A nanobody against the autoproteolytic subunit of DNA polymerase V

A phenylalanine on a strand of the target gives this binding site an aromatic landmark, among aliphatic side chains and polar loops. The target is the autoproteolytic subunit of the translesion, error-prone DNA polymerase V of Enterobacteriaceae, and the binder is a nanobody. All structures and binding outcomes here are computed, and none comes from a measurement.

Target sequence: MATFSAFENPAQDFITSRIDLNELLAPNQNSIYYFKAAGECMIEGGISEGDLLVVDSSLNPEHGCIVIAVVEAEFIVRQLHLHPVVQLTPLNVKFKPIIIANEDTLDIFGVVTFIIKSAK

Starting nanobody: QVQLQESGGGLEQAGDSLRLSCAASGLTISFPVHGWFRQAPGKEREFVAYIRSFDDETYYTNSVKGRFTISRDNAKNTVYLQMNSLKPEDTAVYYCARKNNNGPSTSEEDFDYWGQGTQVTVSS

Backbone model:
């Protein structure tokens, strides 16, 4: 007798756990901010106009992080580079990095932890 | 190589005023939360006040509310603590501190960089 139990309902294994979005996105709600992305400076990094950015203001900014920075009193989203020079790098070849001079300091509001895109 | 230096401490009489300064140098990324802590003889270091650069939000421990004011001077990269109506209980070493992120906190373990301290003594 050939047992035919190797075929299980494949749809049942598709859903393995329920995710609490507050626990995932905002584990420390006092430090979490939501920004809507504008423009195209980060499109090659997967951030398009209208995407929702989850920003954690309690994280230390590090090299390679996507950050919200304050430049000329405006919030902008860039990749942070700390070496060889401090700069805010767009992820779009059409745009130039902003290089921070040695005498200046860079204001970082927070670190982008999630990018939320509408599927529609 | 961030360096924080307090100044302005000294001996005062109860009811007098004193202004502490904290100058910062060697910053590459600004430290957006600026704090003052103090340590009285025989006691643990305690939070006094903070100011956040992003929105100038201030917060004070209850024992200094209405008497102390934290402020900052953007051009000089300096934070101040104006201490009015001093009491003998305010006698302590005062430390300035910086936090490398915008997370609010009154806990000393959350602050990343510290000055050496300045003595404030208030006699009755």
């Amino acid at each position: 007798m050939a047992t035919f139990s190797a075929f299980e309902n494949p749809a049942q294994d598709f859903i393995t756990s329920r995710i609490d979005l507050n626990e995932l996105l905002a584990p420390n709600q006092n430090s979490i901010y939501y920004f809507k992305a504008a423009g195209e400076c980060m499109i090659e990094g997967g951030i398009s106009e209208g995407d929702l950015l989850v920003v954690d203001s309690s994280l230390n900014p590090e090299h390679g992080c996507i950050v919200i920075a304050v430049v000329e009193a405006e919030f902008i989203v860039r990749q942070l580079h700390l070496h060889p020079v401090v700069q805010l790098t767009p992820l779009n070849v059409k745009f130039k990095p902003i290089i921070i001079a040695n005498e200046d300091t860079l204001d970082i509001f927070g670190v982008v932890t999630f990018i939320i895109k509408s599927a529609k | 190589q961030v360096q924080l230096q307090e100044s302005g401490g000294g001996l005062e009489q109860a009811g007098d005023s004193l202004r502490l300064s904290c100058a910062a140098s060697g910053l590459t990324i600004s430290f957006p939360v600026h704090g003052w802590f103090r340590q009285a003889p025989g006691k643990e270091r305690e939070f006094v006040a903070y100011i956040r650069s992003f929105d100038d939000e201030t917060y004070y421990t209850n024992s200094v509310k209405g008497r102390f004011t934290i402020s900052r001077d953007n051009a000089k990269n300096t934070v101040y603590l104006q201490m009015n109506s001093l009491k003998p209980e305010d006698t302590a070493v005062y430390y300035c501190a910086r936090k490398n992120n915008n997370g609010p906190s009154t806990s000393e373990e959350d602050f990343d960089y510290w000055g050496q301290g300045t003595q404030v003594t208030v006699s009755s």

Residues are numbered sequentially along each chain, without an antibody numbering scheme. At the start, the nanobody's CDR1 lies along the target's Thr105 and Leu106, and Phe54 of CDR2 rests on the landmark, target Phe109. CDR3 follows the target loop from Ser57 to Asn60. Each round alters the template, meaning the best design so far, and is judged against it.

Round 1 changes Asn100 to Arg in CDR3, where the asparagine only grazes target Asn60 and Pro61. The substitution is predicted to be neutral, and the template stays. The arginine lies against Asn60, hydrogen bonds to the Pro61 backbone and forms a salt bridge with target Glu62, while nanobody Ser30 gains contact with target Asp107. These additions bring no clear benefit here, perhaps because the charged groups must give up water to pair.

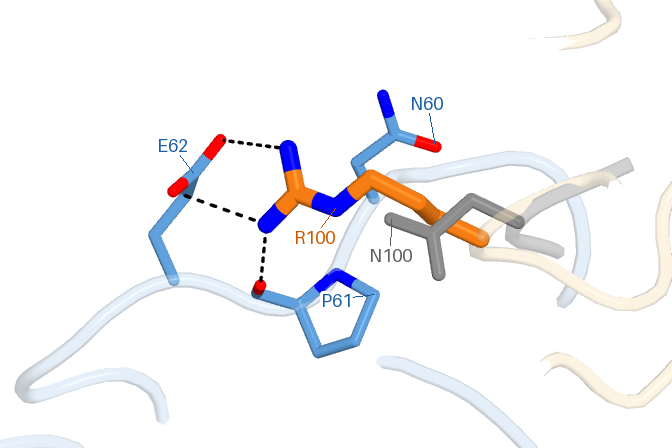
Asn100 to Arg beside target Asn60, Pro61 and Glu62, with the old side chain gray, the new one orange and target residues blue. Here and below, any dashes link polar atoms that lie close in one sampled model; the text goes by what most predictions agree on, which may be fewer bonds.

Round 2 combines His34 to Thr in CDR1 with Gly103 to His in CDR3. His34 has no steady contact with the target, and Gly103 makes a backbone-to-backbone hydrogen bond with target Ser57. Predicted affinity is higher, and the pair enters the template. Thr34 also stays clear of the target. His103 keeps the backbone bond and sets its ring against target Asn30, Ser31 and Ser58, although neighboring Asn102 stops packing on Ser57. Covering this polar patch is a plausible source of the gain, but the round cannot separate the two substitutions.

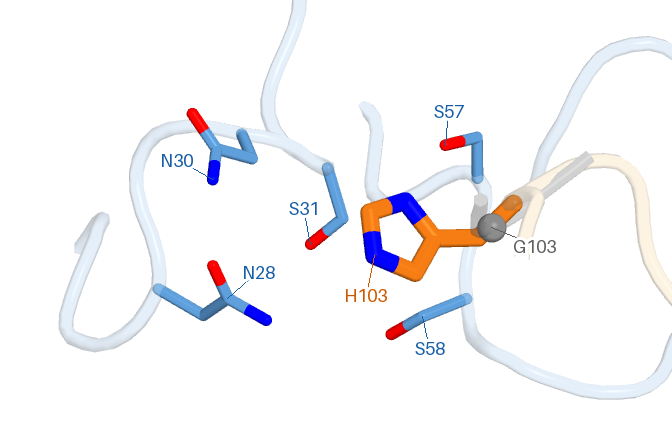
Gly103 to His, with target Asn28, Asn30, Ser31, Ser57 and Ser58.

Round 3 tests Phe54 to Trp in CDR2, replacing a ring that sits against target Phe75 and Phe109. The variant is predicted to bind worse and is set aside. Tryptophan keeps Phe109 but loses Phe75, and nanobody Asn102 loses both its packing on Phe109 and its hydrogen bond to that residue's backbone. The larger ring may crowd a spot that CDR2 and CDR3 share.

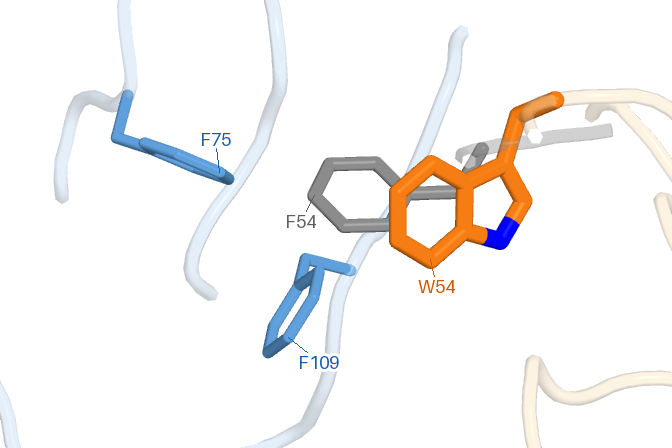
Phe54 to Trp, with target Phe75 and Phe109.

In round 4 the substitution is His103 to Tyr, at the ring that covers target Asn30, Ser31 and Ser58. Predicted affinity is about the same, so histidine remains. Tyrosine preserves those contacts and the Ser57 backbone bond, and adds a hydrogen bond to target Asn28. Either flat ring seems to suit the patch, and the extra bond may do little more than replace one to water.

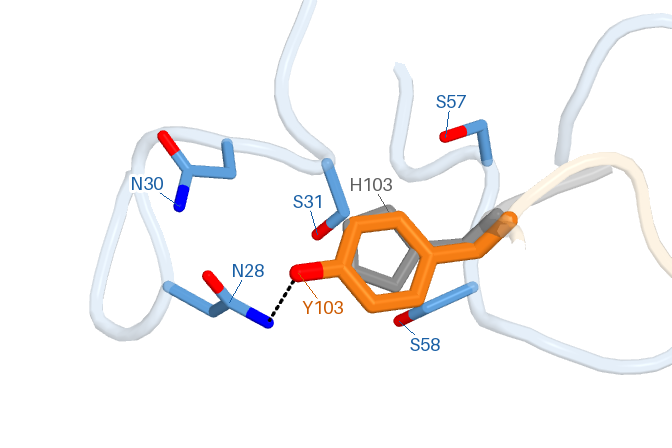
His103 to Tyr, with target Asn28, Asn30, Ser31, Ser57 and Ser58.

Round 5 pairs Ile29 to Thr in CDR1 with Asn101 to Tyr in CDR3. Ile29 nestles against target Leu82 and Ile108. Asn101 lies on target Ser58 and hydrogen bonds to its backbone and to Asn60. The combination is predicted to be strongly deleterious and is dropped. No reliable bound structure emerges, so the new contacts are unknown. Threonine offers less hydrophobic surface and tyrosine replaces a compact amide with a bulky ring; either or both could be responsible.

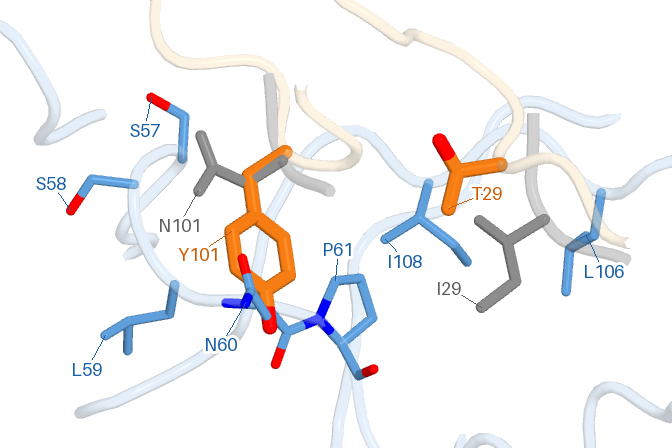
Asn101 to Tyr and Ile29 to Thr, laid onto the template's pose, with target Ser57 to Pro61, Leu106 and Ile108.

Round 6 makes Ile29 to Gly and His103 to Gly, removing the side chains that meet target Leu82 and Ile108 and the patch around target Asn30. Predicted affinity is far lower, and the template is unchanged. The variant cannot be placed on the target with confidence. Lost packing and more flexible loops are both likely costs, though the share of each substitution is unknown.

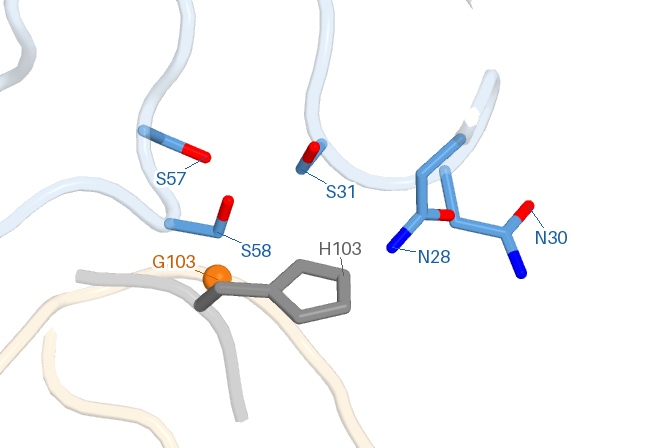
His103 to Gly, with target Asn28, Asn30, Ser31, Ser57 and Ser58.

Round 7 changes only Asn101 to Lys, replacing the amide that bonds to the target's Ser58 backbone and Asn60. This is predicted to diminish binding sharply, and asparagine is retained. Again the binding geometry is uncertain. An amide can both donate and accept hydrogen bonds at short reach, whereas the long, charged lysine only donates. The site probably needs that compact fit, which would also count against the tyrosine of round 5.

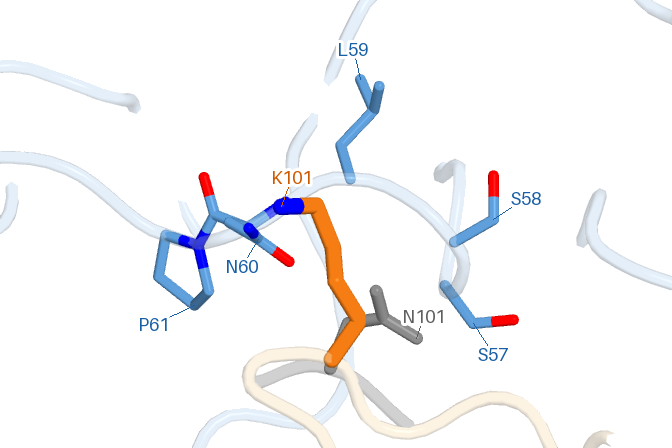
Asn101 to Lys, laid onto the template's pose, with target Ser57 to Pro61.

Round 8 returns to the ring against target Phe75 and Phe109 with Phe54 to Gln. The computed effect is neutral, and phenylalanine stays. Glutamine touches Phe109 but not Phe75, and nanobody Asn101 picks up contact with target Ser57. An aromatic side chain thus appears dispensable here. Since both glutamine and tryptophan lose Phe75, the cost of tryptophan more likely comes from its bulk and the disturbance of Asn102.

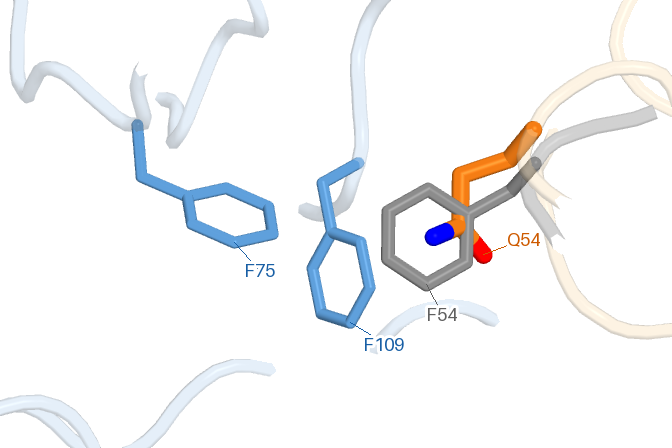
Phe54 to Gln, with target Phe75 and Phe109.

Round 9 tries Asn102 to Tyr in CDR3. The asparagine pairs backbone to backbone with target Ser57, rests on Phe109 and hydrogen bonds to the Phe109 backbone. The substitution is computed to be unfavorable and is not kept. The model settles on no dependable pose. A plausible reading is that tyrosine is too large to link these two parts of the target as the short amide does.

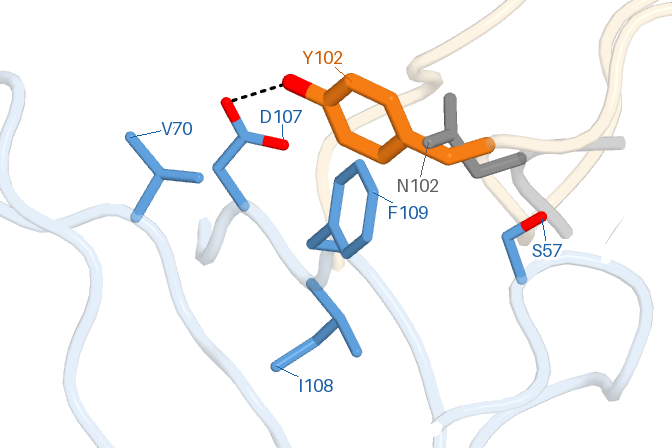
Asn102 to Tyr, with target Ser57, Val70, Asp107, Ile108 and Phe109.

Round 10 joins Thr28 to Ala with Ile29 to Glu in CDR1. Thr28 touches target Val86 and pairs its backbone with that of Leu106, while Ile29 contacts Leu82 and Ile108. This variant is predicted to bind far worse and is discarded. There is no trustworthy complex to inspect. A carboxylate among aliphatic side chains would be costly, which makes glutamate the likelier cause, but it is not tested alone.

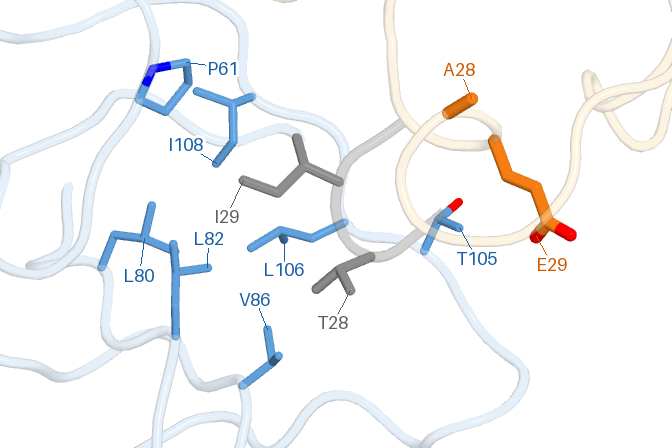
Thr28 to Ala and Ile29 to Glu, laid onto the template's pose, with target Pro61, Leu80, Leu82, Val86, Thr105, Leu106 and Ile108.

Round 11 repeats Asn100 to Arg, now in the template carrying Thr34 and His103, where the asparagine lies against target Asn60. This time it is predicted to boost binding, and Arg100 is carried forward. The arginine keeps the Asn60 contact and reaches target Glu62 for a salt bridge. That bridge also forms in round 1, so contacts alone do not explain the difference. The altered template may hold CDR3 in a way that lets the charge pair contribute more.

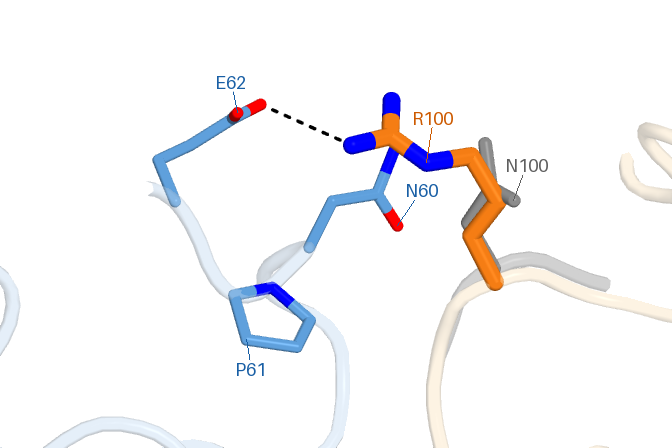
Asn100 to Arg, with target Asn60, Pro61 and Glu62.

Round 12 changes Leu27 to Ser in CDR1, where leucine only brushes target Asp104 and Thr105. The substitution is computed to be favorable and joins the template. Serine has no steady target contact, but other nanobody residues gain some: Thr28 meets target Ile100, Ser30 adds a hydrogen bond to the Leu106 backbone, and Arg100 bonds to the Pro61 backbone. The benefit seems indirect, with a small polar residue letting the loop settle closer.

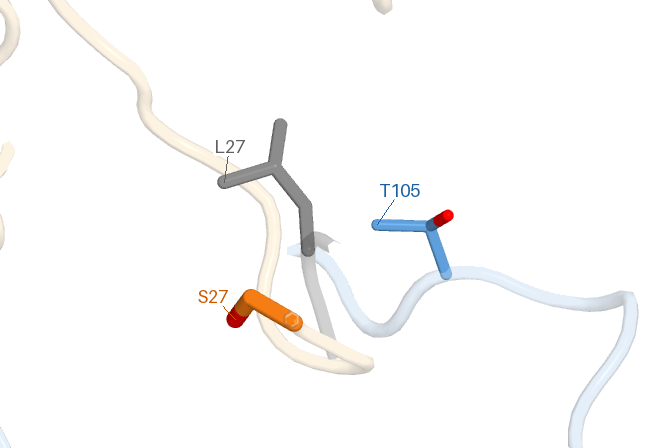
Leu27 to Ser, with target Thr105.

Round 13 makes His103 to Gly by itself, taking the ring away from target Asn30, Ser31 and Ser58. Predicted affinity is much lower, and histidine stays. Glycine keeps only the Ser57 backbone bond. Nanobody Asn102 gains contact with Ser57 and a bond to the target's Ile108 backbone, while Ser30 loses its packing on Asp107. With Thr34 still present, this isolates the value of the histidine and suggests that it drives the gain in round 2.

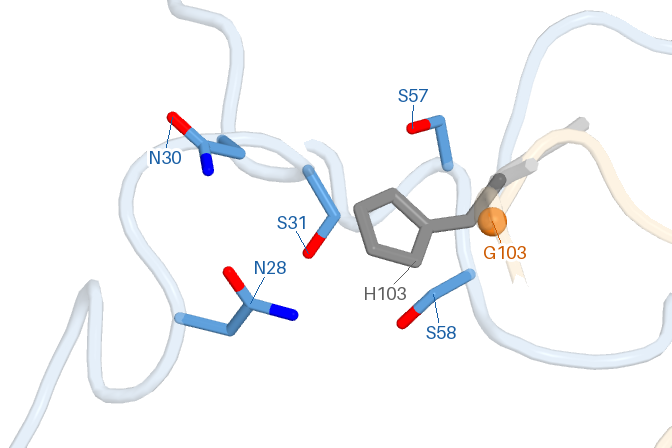
His103 to Gly, with target Asn28, Asn30, Ser31, Ser57 and Ser58.

Round 14 tests Arg52 to Leu in CDR2, where arginine makes only glancing contact with target Tyr33. The change is predicted to be strongly deleterious and is rejected. Leucine has no steady target contact, and nanobody Arg100 loses its bond to the Pro61 backbone. Such small differences do not account for so large an effect. Arg52 may support the loop conformations or supply useful charge near an acidic target.

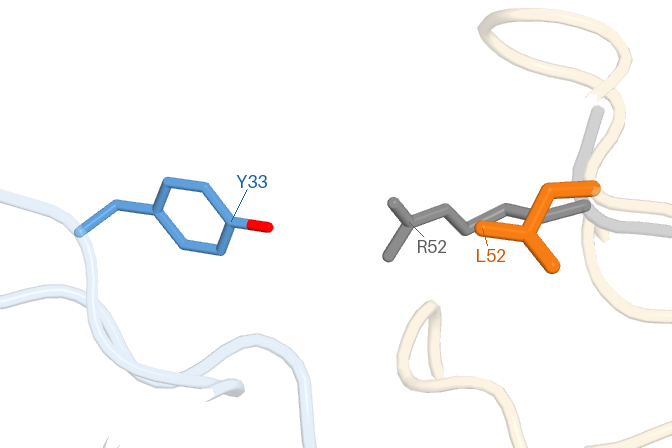
Arg52 to Leu, with target Tyr33.

Round 15 takes Thr28 to Ala alone. The threonine now touches target Val86 and Ile100, alongside its backbone bond with Leu106. Predicted affinity is essentially unchanged, and the template keeps threonine. Alanine holds Val86 and the backbone bond, while the Ile100 contact and the packing of nanobody Ser30 on Asp107 disappear. The threonine side chain apparently adds little, which points further toward Glu29 as the problem in round 10, although the template differs.

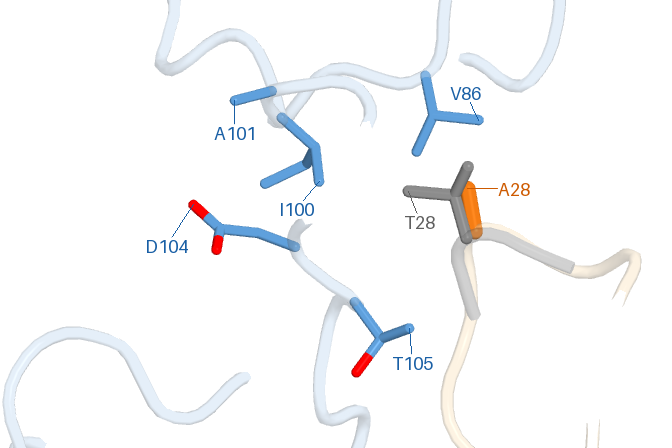
Thr28 to Ala, with target Val86, Ile100, Ala101, Asp104 and Thr105.

Round 16 puts His103 to Lys at the ring lying on target Asn30, Ser31 and Ser58. The variant is predicted to bind worse and is left behind. Lysine touches only Ser58 and loses the Ser57 backbone bond, while nanobody Asn102 gains contact with Ser57 and a bond to the Ile108 backbone. Taken with glycine and tyrosine, this suggests that the patch favors a flat ring, which a flexible chain cannot replace.

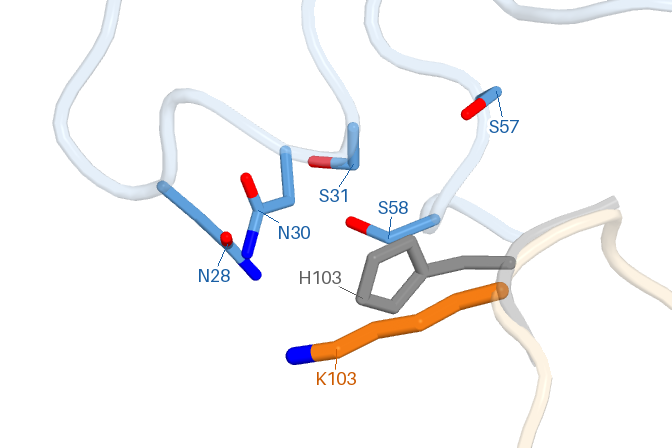
His103 to Lys, with target Asn28, Asn30, Ser31, Ser57 and Ser58.

Round 17 changes Thr28 to Gln, at the residue that touches target Val86 and Ile100 and pairs with the Leu106 backbone. The substitution is predicted to be beneficial and is adopted. Glutamine keeps Val86 and the backbone pairing, and hydrogen bonds to the backbone of target Ile100 and Ala101. Its longer side chain probably reaches polar groups that neither threonine nor alanine can.

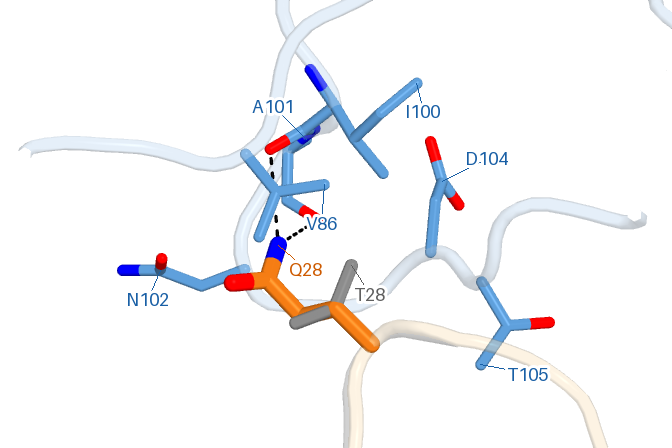
Thr28 to Gln, with target Val86, Ile100, Ala101, Asn102, Asp104 and Thr105.

The design from round 17 is the best overall. It carries Leu27 to Ser, Thr28 to Gln, His34 to Thr, Asn100 to Arg and Gly103 to His, and is predicted to bind far better than the start, with a confidently modeled interface.

Final nanobody: QVQLQESGGGLEQAGDSLRLSCAASGSQISFPVTGWFRQAPGKEREFVAYIRSFDDETYYTNSVKGRFTISRDNAKNTVYLQMNSLKPEDTAVYYCARKRNNHPSTSEEDFDYWGQGTQVTVSS

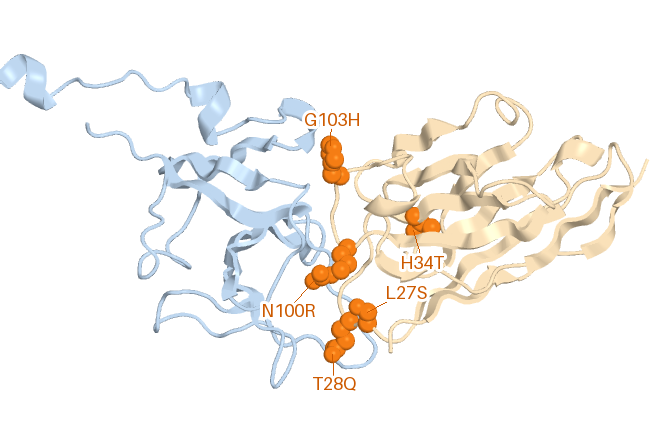
The whole final complex, with the target pale blue, the nanobody pale orange and the side chains that differ from the start as orange spheres.

Along CDR1, the predictions favor backbone pairing of positions 28 and 30 with target Leu106, a small polar residue at 27, and a glutamine at 28 that reaches the backbone of target Ile100 and Ala101. Ile29 sits among target Leu82, Leu106 and Ile108 and seems best kept hydrophobic, though it is only ever changed together with another residue. In the final model, nanobody Ser30 hydrogen bonds to target Asp107, and framework Lys76 forms a salt bridge with it.

In CDR3, they favor arginine at 100 facing target Glu62, at least with Thr34 and His103 present. They also favor short amides at 101 and 102, bonded to the target's Ser57 to Asn60 loop and Phe109 backbone, and a histidine or tyrosine ring at 103 over target Asn30, Ser31 and Ser58. In CDR2, position 54 accepts phenylalanine or glutamine against target Phe109. The predictions argue against tryptophan at 54, long or bulky replacements at 101 and 102, glycine or lysine at 103, and leucine in place of Arg52, however slight that arginine's contact with the target appears.